# A minibinder against anaphase-promoting complex subunit 10

A phenylalanine in a loop near the target's C-terminus marks this site, lying between a leucine- and proline-containing stretch and a short helix. The target is anaphase-promoting complex subunit 10 from Demospongiae, and the binder has 63 residues in two helices joined by a loop. All structures and binding outcomes here are computed, not measured.

Target sequence: MQQAEDSGAAPPLEIGSQAVWSLSSSKPGFGIAQLRDDSINTYWQSDGLQPHYVNIQFLMKTETISLYLDYKQDESYTPSKVAVRAGSTFNDLTQIAVVEFTEPEGWIDINVLDKHERPVKAFHFQVVILTNHQNGRDAHIRQVKVFEPKSPDKHEHPATLLPFTSTDYAQILR

Starting binder: MTEEEFIKKIDKVLDKHIKALKEYIEADEDDDYSEEQIEAILKSFEEMARAQYLQRLREDGLL

The two are predicted to dock like this:
Amino acid sequence: MQQAEDSGAAPPLEIGSQAVWSLSSSKPGFGIAQLRDDSINTYWQSDGLQPHYVNIQFLMKTETISLYLDYKQDESYTPSKVAVRAGSTFNDLTQIAVVEFTEPEGWIDINVLDKHERPVKAFHFQVVILTNHQNGRDAHIRQVKVFEPKSPDKHEHPATLLPFTSTDYAQILR
Amino acid sequence: MTEEEFIKKIDKVLDKHIKALKEYIEADEDDDYSEEQIEAILKSFEEMARAQYLQRLREDGLL
């Protein structure tokens, strides 16, 4: 359940499909497609050097980033401490949140707020896994979702900004 | 096909996305981005989108 018990507001819109995603590393078959497939039975699995991170890029105003974590299934692959960074590019990221988890099972909401407690507008968000349970080396996250604020951006995201259309990929393969 | 050959095809596909992103940023009435800021953002977007396509190709067994 991604929603807190907020009976006074409509659910925020998930906007991660408007972004370009990249991962620090991934085992073949356990990458972005699994991280974003709306299934808690699939997961991203890292296979490179620490730290492990998720990059989310597009101009968006974000109130919440949600992770699905499952310590019971993932044990030492389960993150125990995560940072969220934001900026315009890799070179100007600043840390805006740090969250610790003890044996999580389910959706974890991370508030993405600036120093004035307002939703952050940035081109680049990065979720960094700082530590894992049991000092694990590689990580699992089963889903990541990105939510706009209840007062969404005035500009609608144009469909032509979405990468990875079937037409685009077919052109690359020719 | 080599990684270099794929990158050329990816960059050709990304041209329309880069143009659309630039127009989107320029239409944003809430913020006033300098030309230098816009150029940095477009370059970062291109690099990340290219990386995402390359990762997709590796997952599909084509690299």

Every mutant is made from, and compared with, the current lead, which is initially the starting binder. Mutated residues are always the binder's.

1. The mutations are F to Y at position 6, H to Y at 17 and R to M at 56. F6 touches target I172, H17 hydrogen-bonds to target D168 and the T160 backbone, and R56 lies against target Y169. The predicted binding verdict is favorable, and this mutant becomes the current lead. Y6 keeps its contact, Y17 covers target L161, L162 and P163, and M56 adds target F164. Broader nonpolar contact probably helps, though no single mutation can be credited here.

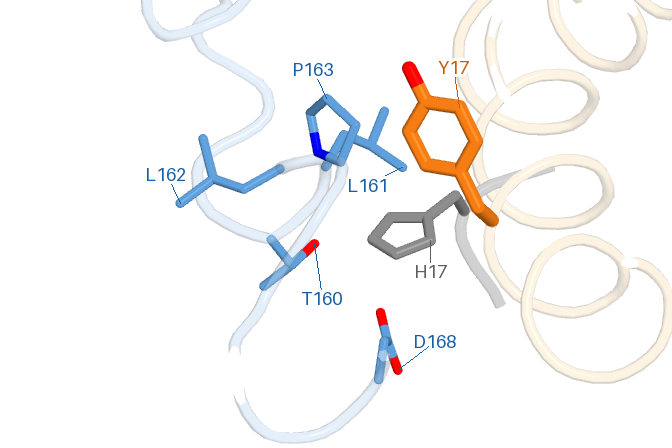
H to Y at position 17, with the old side chain gray, the new one orange, and target T160, L161, L162, P163 and D168 blue. Dashes in these pictures mark polar contacts in a single prediction; some don't hold up in repeat predictions, and the text doesn't count them.

2. M to I at position 48 replaces a side chain touching target V20, W21, S22, N55 and Q57. This mutant is predicted to bind far less tightly than the current lead. No reliable pose emerges, perhaps because branched isoleucine cannot follow the target's strands as flexible methionine does.

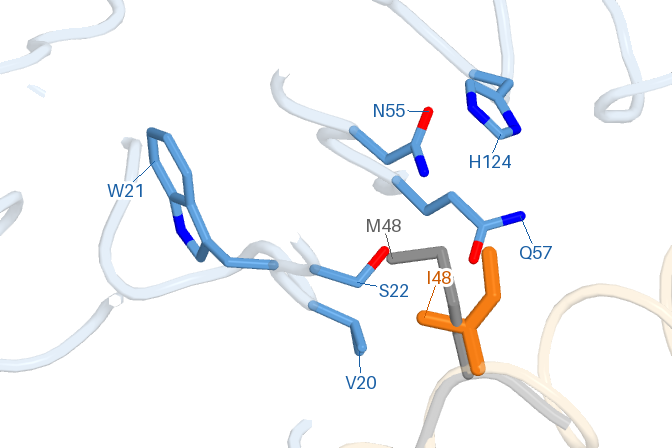
M to I at position 48, with target V20, W21, N55 and Q57.

3. This mutant combines K to R at position 9, L to M at 21 and I to F at 25. K9 contacts target I172 and R174, L21 target L59, and I25 target F123. All told, modelled binding is weaker. The binder's placement is uncertain, leaving the cause unresolved.

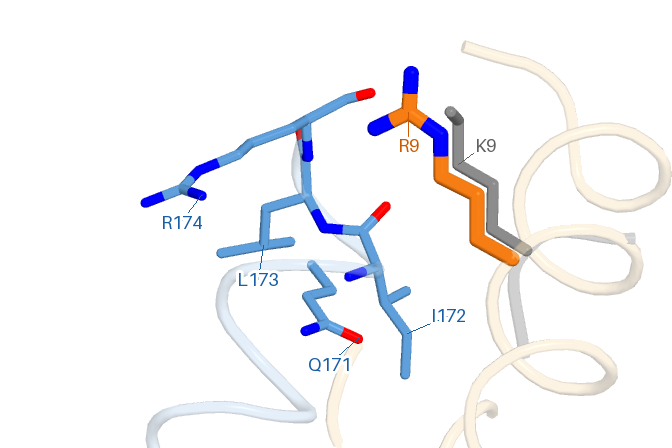
K to R at position 9, overlaid on the lead's pose, with target I172 and R174.

4. The mutations are S to D at position 44, A to S at 51 and Q to H at 55. S44 hydrogen-bonds to target Q57 and touches T89, while the other two lack steady contacts. The predicted outcome is a gain, and all three are carried forward. D44 adds hydrogen bonds to target H124 and the F90 backbone, and S51 grazes target S22. H55 rests on target G31 and I32, bonding to the latter's backbone. Together, the added polar contacts plausibly anchor the second helix.

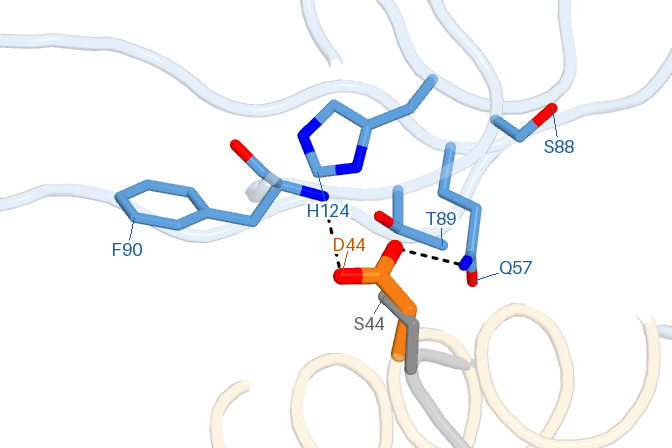
S to D at position 44, with target Q57, T89, F90 and H124.

5. Q to I at position 52 replaces a residue that touches target F164 and hydrogen-bonds to the target's W21 backbone. The computed verdict is strongly unfavorable. No dependable complex forms, possibly because isoleucine cannot supply that hydrogen bond.

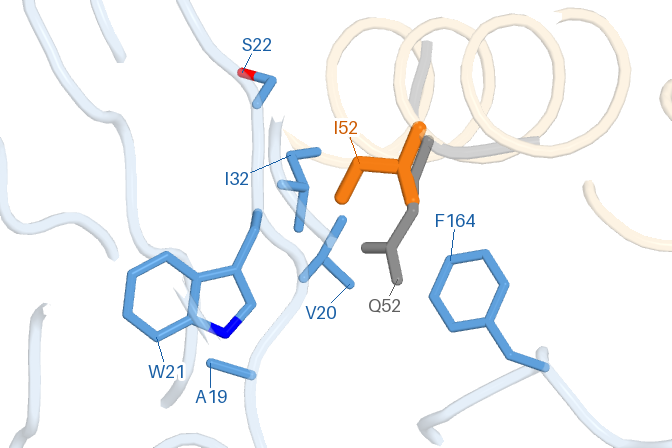
Q to I at position 52, overlaid on the lead's pose, with target W21 and F164.

6. Y to H at position 17 restores the starting residue. Y17 lies along target T160 through P163 and both touches and hydrogen-bonds to D168. The mutant is expected to bind far less tightly than the current lead. H17 retains target L162, P163 and the D168 bond but loses T160 and L161, and binder Q52 loses its bond to target W21. The larger ring's coverage appears to matter beyond its hydrogen bond.

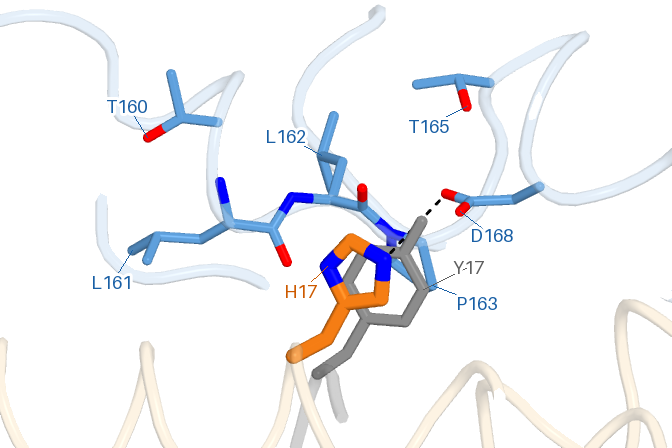
Y to H at position 17, with target T160, L161, L162, P163 and D168.

7. The mutations are Y to H at position 6, K to R at 9 and I to V at 25. Y6 and K9 touch target I172, and I25 touches target F123. Overall, predicted binding is much weaker. Without a trustworthy pose, the contacts offer no explanation.

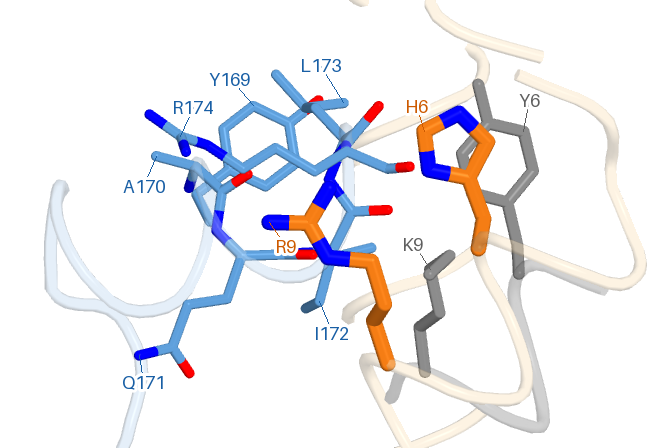
K to R at position 9 and Y to H at 6, overlaid on the lead's pose, with target Y169 through R174.

8. Y to H at position 6 now stands alone, altering a ring that rests on target I172. Against the current lead, the computed outcome is a large loss. The binder has no settled placement, so this mutation could by itself account for mutant 7. Both phenylalanine and tyrosine sit against I172, suggesting that histidine is too small or polar.

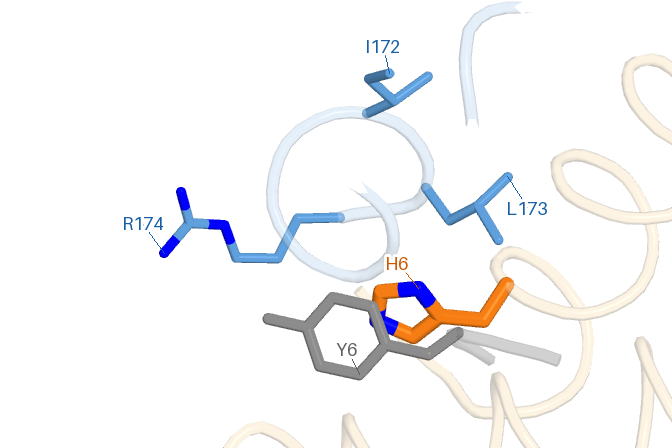
Y to H at position 6, with target I172, L173 and R174.

9. This mutant carries K to I at position 9, F to Y at 45 and A to I at 49. K9 touches target I172, F45 meets target V20, Q57 and P163, and A49 brushes target V20, P163 and F164. The modelled verdict is strongly unfavorable. The pose is unresolved, and crowding around target V20 and P163 is one possible cause.

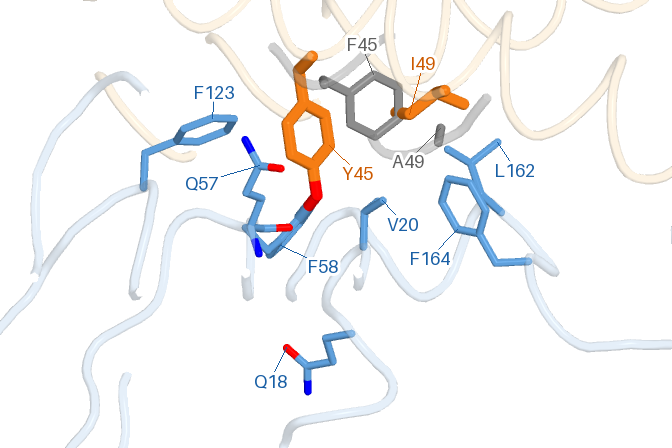
F to Y at position 45 and A to I at 49, with target V20, Q57 and F164.

10. The mutations are Y to H at position 24, M to I at 48 and D to S at 60. Y24 touches target L59, P158 and L161, M48 spans the target's strands, and D60 hydrogen-bonds to target Y169. This mutant is predicted to bind far less tightly than the current lead. No reliable pose results. The position 48 change may suffice, as in mutant 2, so the others cannot be judged.

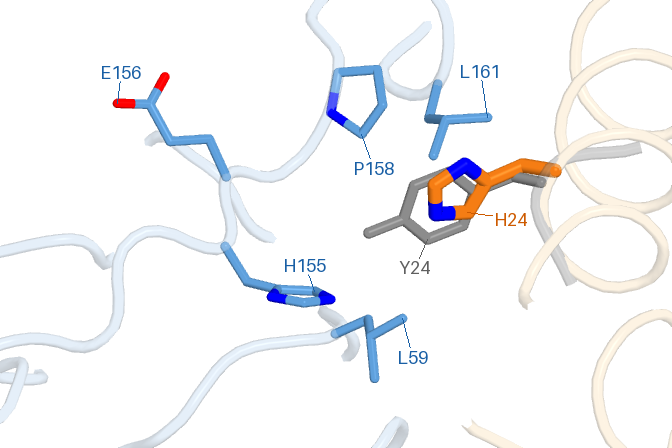
Y to H at position 24, overlaid on the lead's pose, with target L59, P158 and L161.

11. This mutant combines V to L at position 13, Y to F at 33 and Y to E at 53. V13 touches target D168 and I172, and Y33 target F123. Y53 contacts target F164, Y169 and I172 and bonds to the P163 backbone. All told, expected binding is much weaker. The pose shifts: E53 forms a salt bridge with target R174, L13 reaches target F164, F33 moves to target L59, and binder Y6, K9 and I10 leave target I172. The new charge pair apparently cannot offset the disrupted packing.

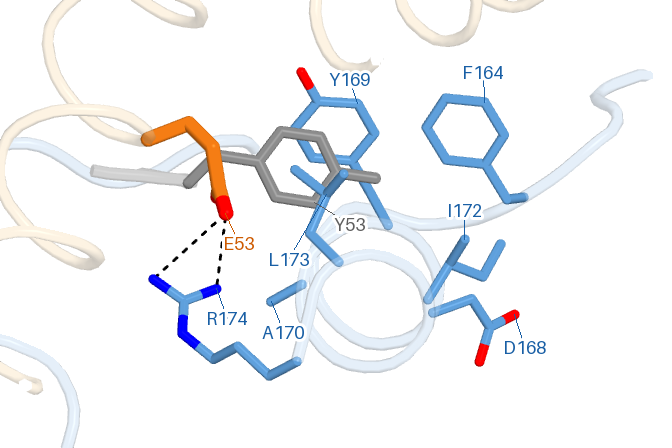
Y to E at position 53, with target F164, Y169, I172 and R174.

12. A to E at position 49 replaces a methyl group in light contact with target V20, P163 and F164. The predicted outcome is a large loss. The binder cannot be placed with confidence, probably because a larger, charged side chain suits this nonpolar space poorly.

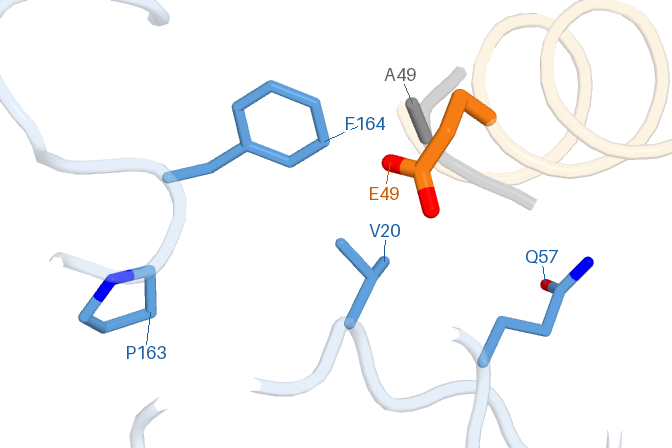
A to E at position 49, with target V20, P163 and F164.

13. Y to R at position 53 replaces the residue that meets target F164, Y169, I172 and the P163 backbone. The computed verdict is strongly unfavorable. No clear pose emerges. Considered alongside the glutamate of mutant 11, this suggests that the patch prefers an aromatic ring to either charge.

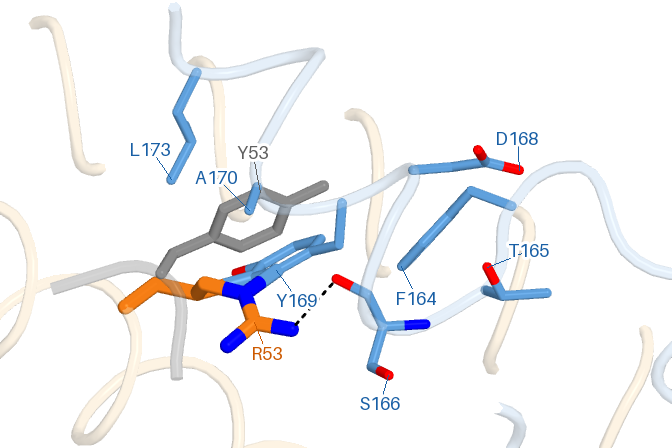
Y to R at position 53, with target F164, D168 and Y169.

14. A to L at position 20 enlarges a residue that only grazes target L161. The mutant is predicted to bind more tightly and becomes the current lead. L20 makes the same marginal contact, so local packing does not explain the gain. Elsewhere, binder S51 bonds to target S22, M56 meets target F164 and E59 meets target P28, while binder K16 loses its salt bridge to target D168.

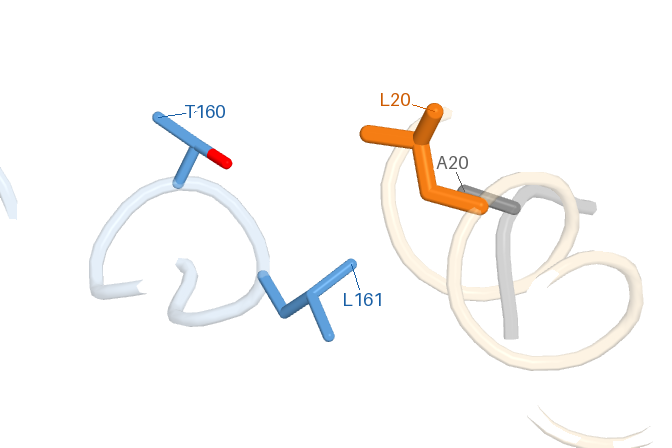
A to L at position 20, with target T160 and L161.

15. The mutations are L to I at position 14, F to V at 45 and E to L at 59. L14 touches target P163, F45 target V20, Q57 and P163, and E59 target P28 and the G29 backbone. Taken together, they leave modelled binding much weaker. The pose is uncertain, and lost packing around target P163 may contribute.

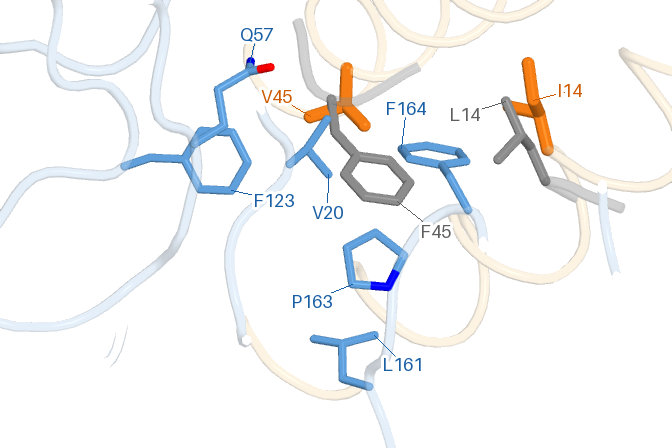
F to V at position 45 and L to I at 14, with target V20, Q57 and P163.

16. L to K at position 20 puts a charge where leucine skims target L161. Relative to the current lead, the predicted outcome is essentially unchanged, and leucine stays. K20 has no steady target contact, and other contacts are both gained and lost. Hydrophobic contact at this position therefore seems dispensable.

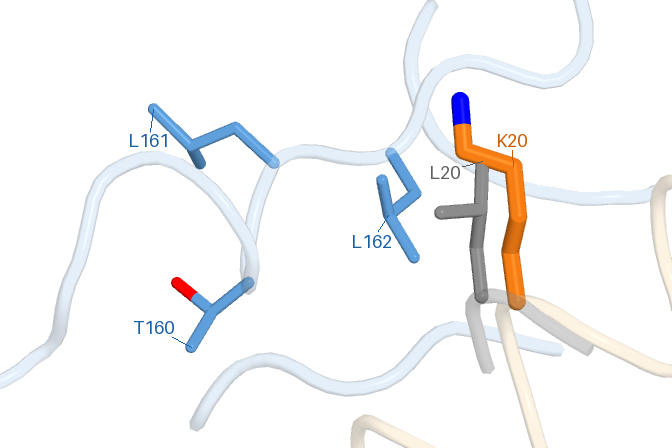
L to K at position 20, with target T160, L161 and L162.

17. This mutant carries V to Y at position 13, Y to W at 24 and D to H at 44. V13 touches target D168, Q171 and I172, and Y24 contacts target L59, H155, E156 and L161. D44 hydrogen-bonds to target Q57, H124 and the F90 backbone. The predicted verdict is strongly unfavorable. No dependable pose remains. All three side chains grow, so crowding is plausible, as is loss of the aspartate's bonds.

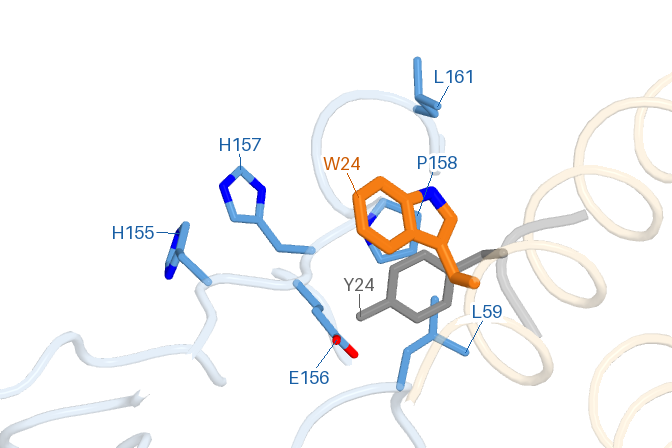
Y to W at position 24, with target L59, H155, E156 and L161.

The best design is mutant 14, which also carries the mutations of mutants 1 and 4 and is predicted to bind far better than the starting binder.

Final binder: MTEEEYIKKIDKVLDKYIKLLKEYIEADEDDDYSEEQIEAILKDFEEMARSQYLHMLREDGLL

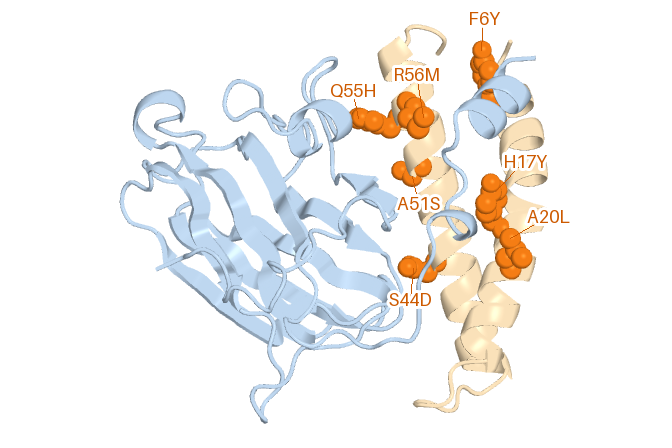
The final complex, with the target pale blue, the binder pale orange and side chains that differ from the start as orange spheres.

The predictions favor large aromatic side chains against the target's C-terminal region: binder Y17 over target L161 through P163, Y53 against target F164 and Y169, and Y6 on target I172. Along the target's strands, they favor a flexible methionine at binder position 48, a small residue at 49 and a hydrogen-bonding glutamine at 52. Single mutations support each of these choices. Binder Y24, D44, F45 and H55 extend the modelled interface through ring packing and hydrogen bonds, but are tested only in combinations, while position 20 accepts leucine or lysine. The changes to avoid, by the same predictions, are histidine at 6 or 17, isoleucine at 48 or 52, and bulky charged residues at 49 or 53.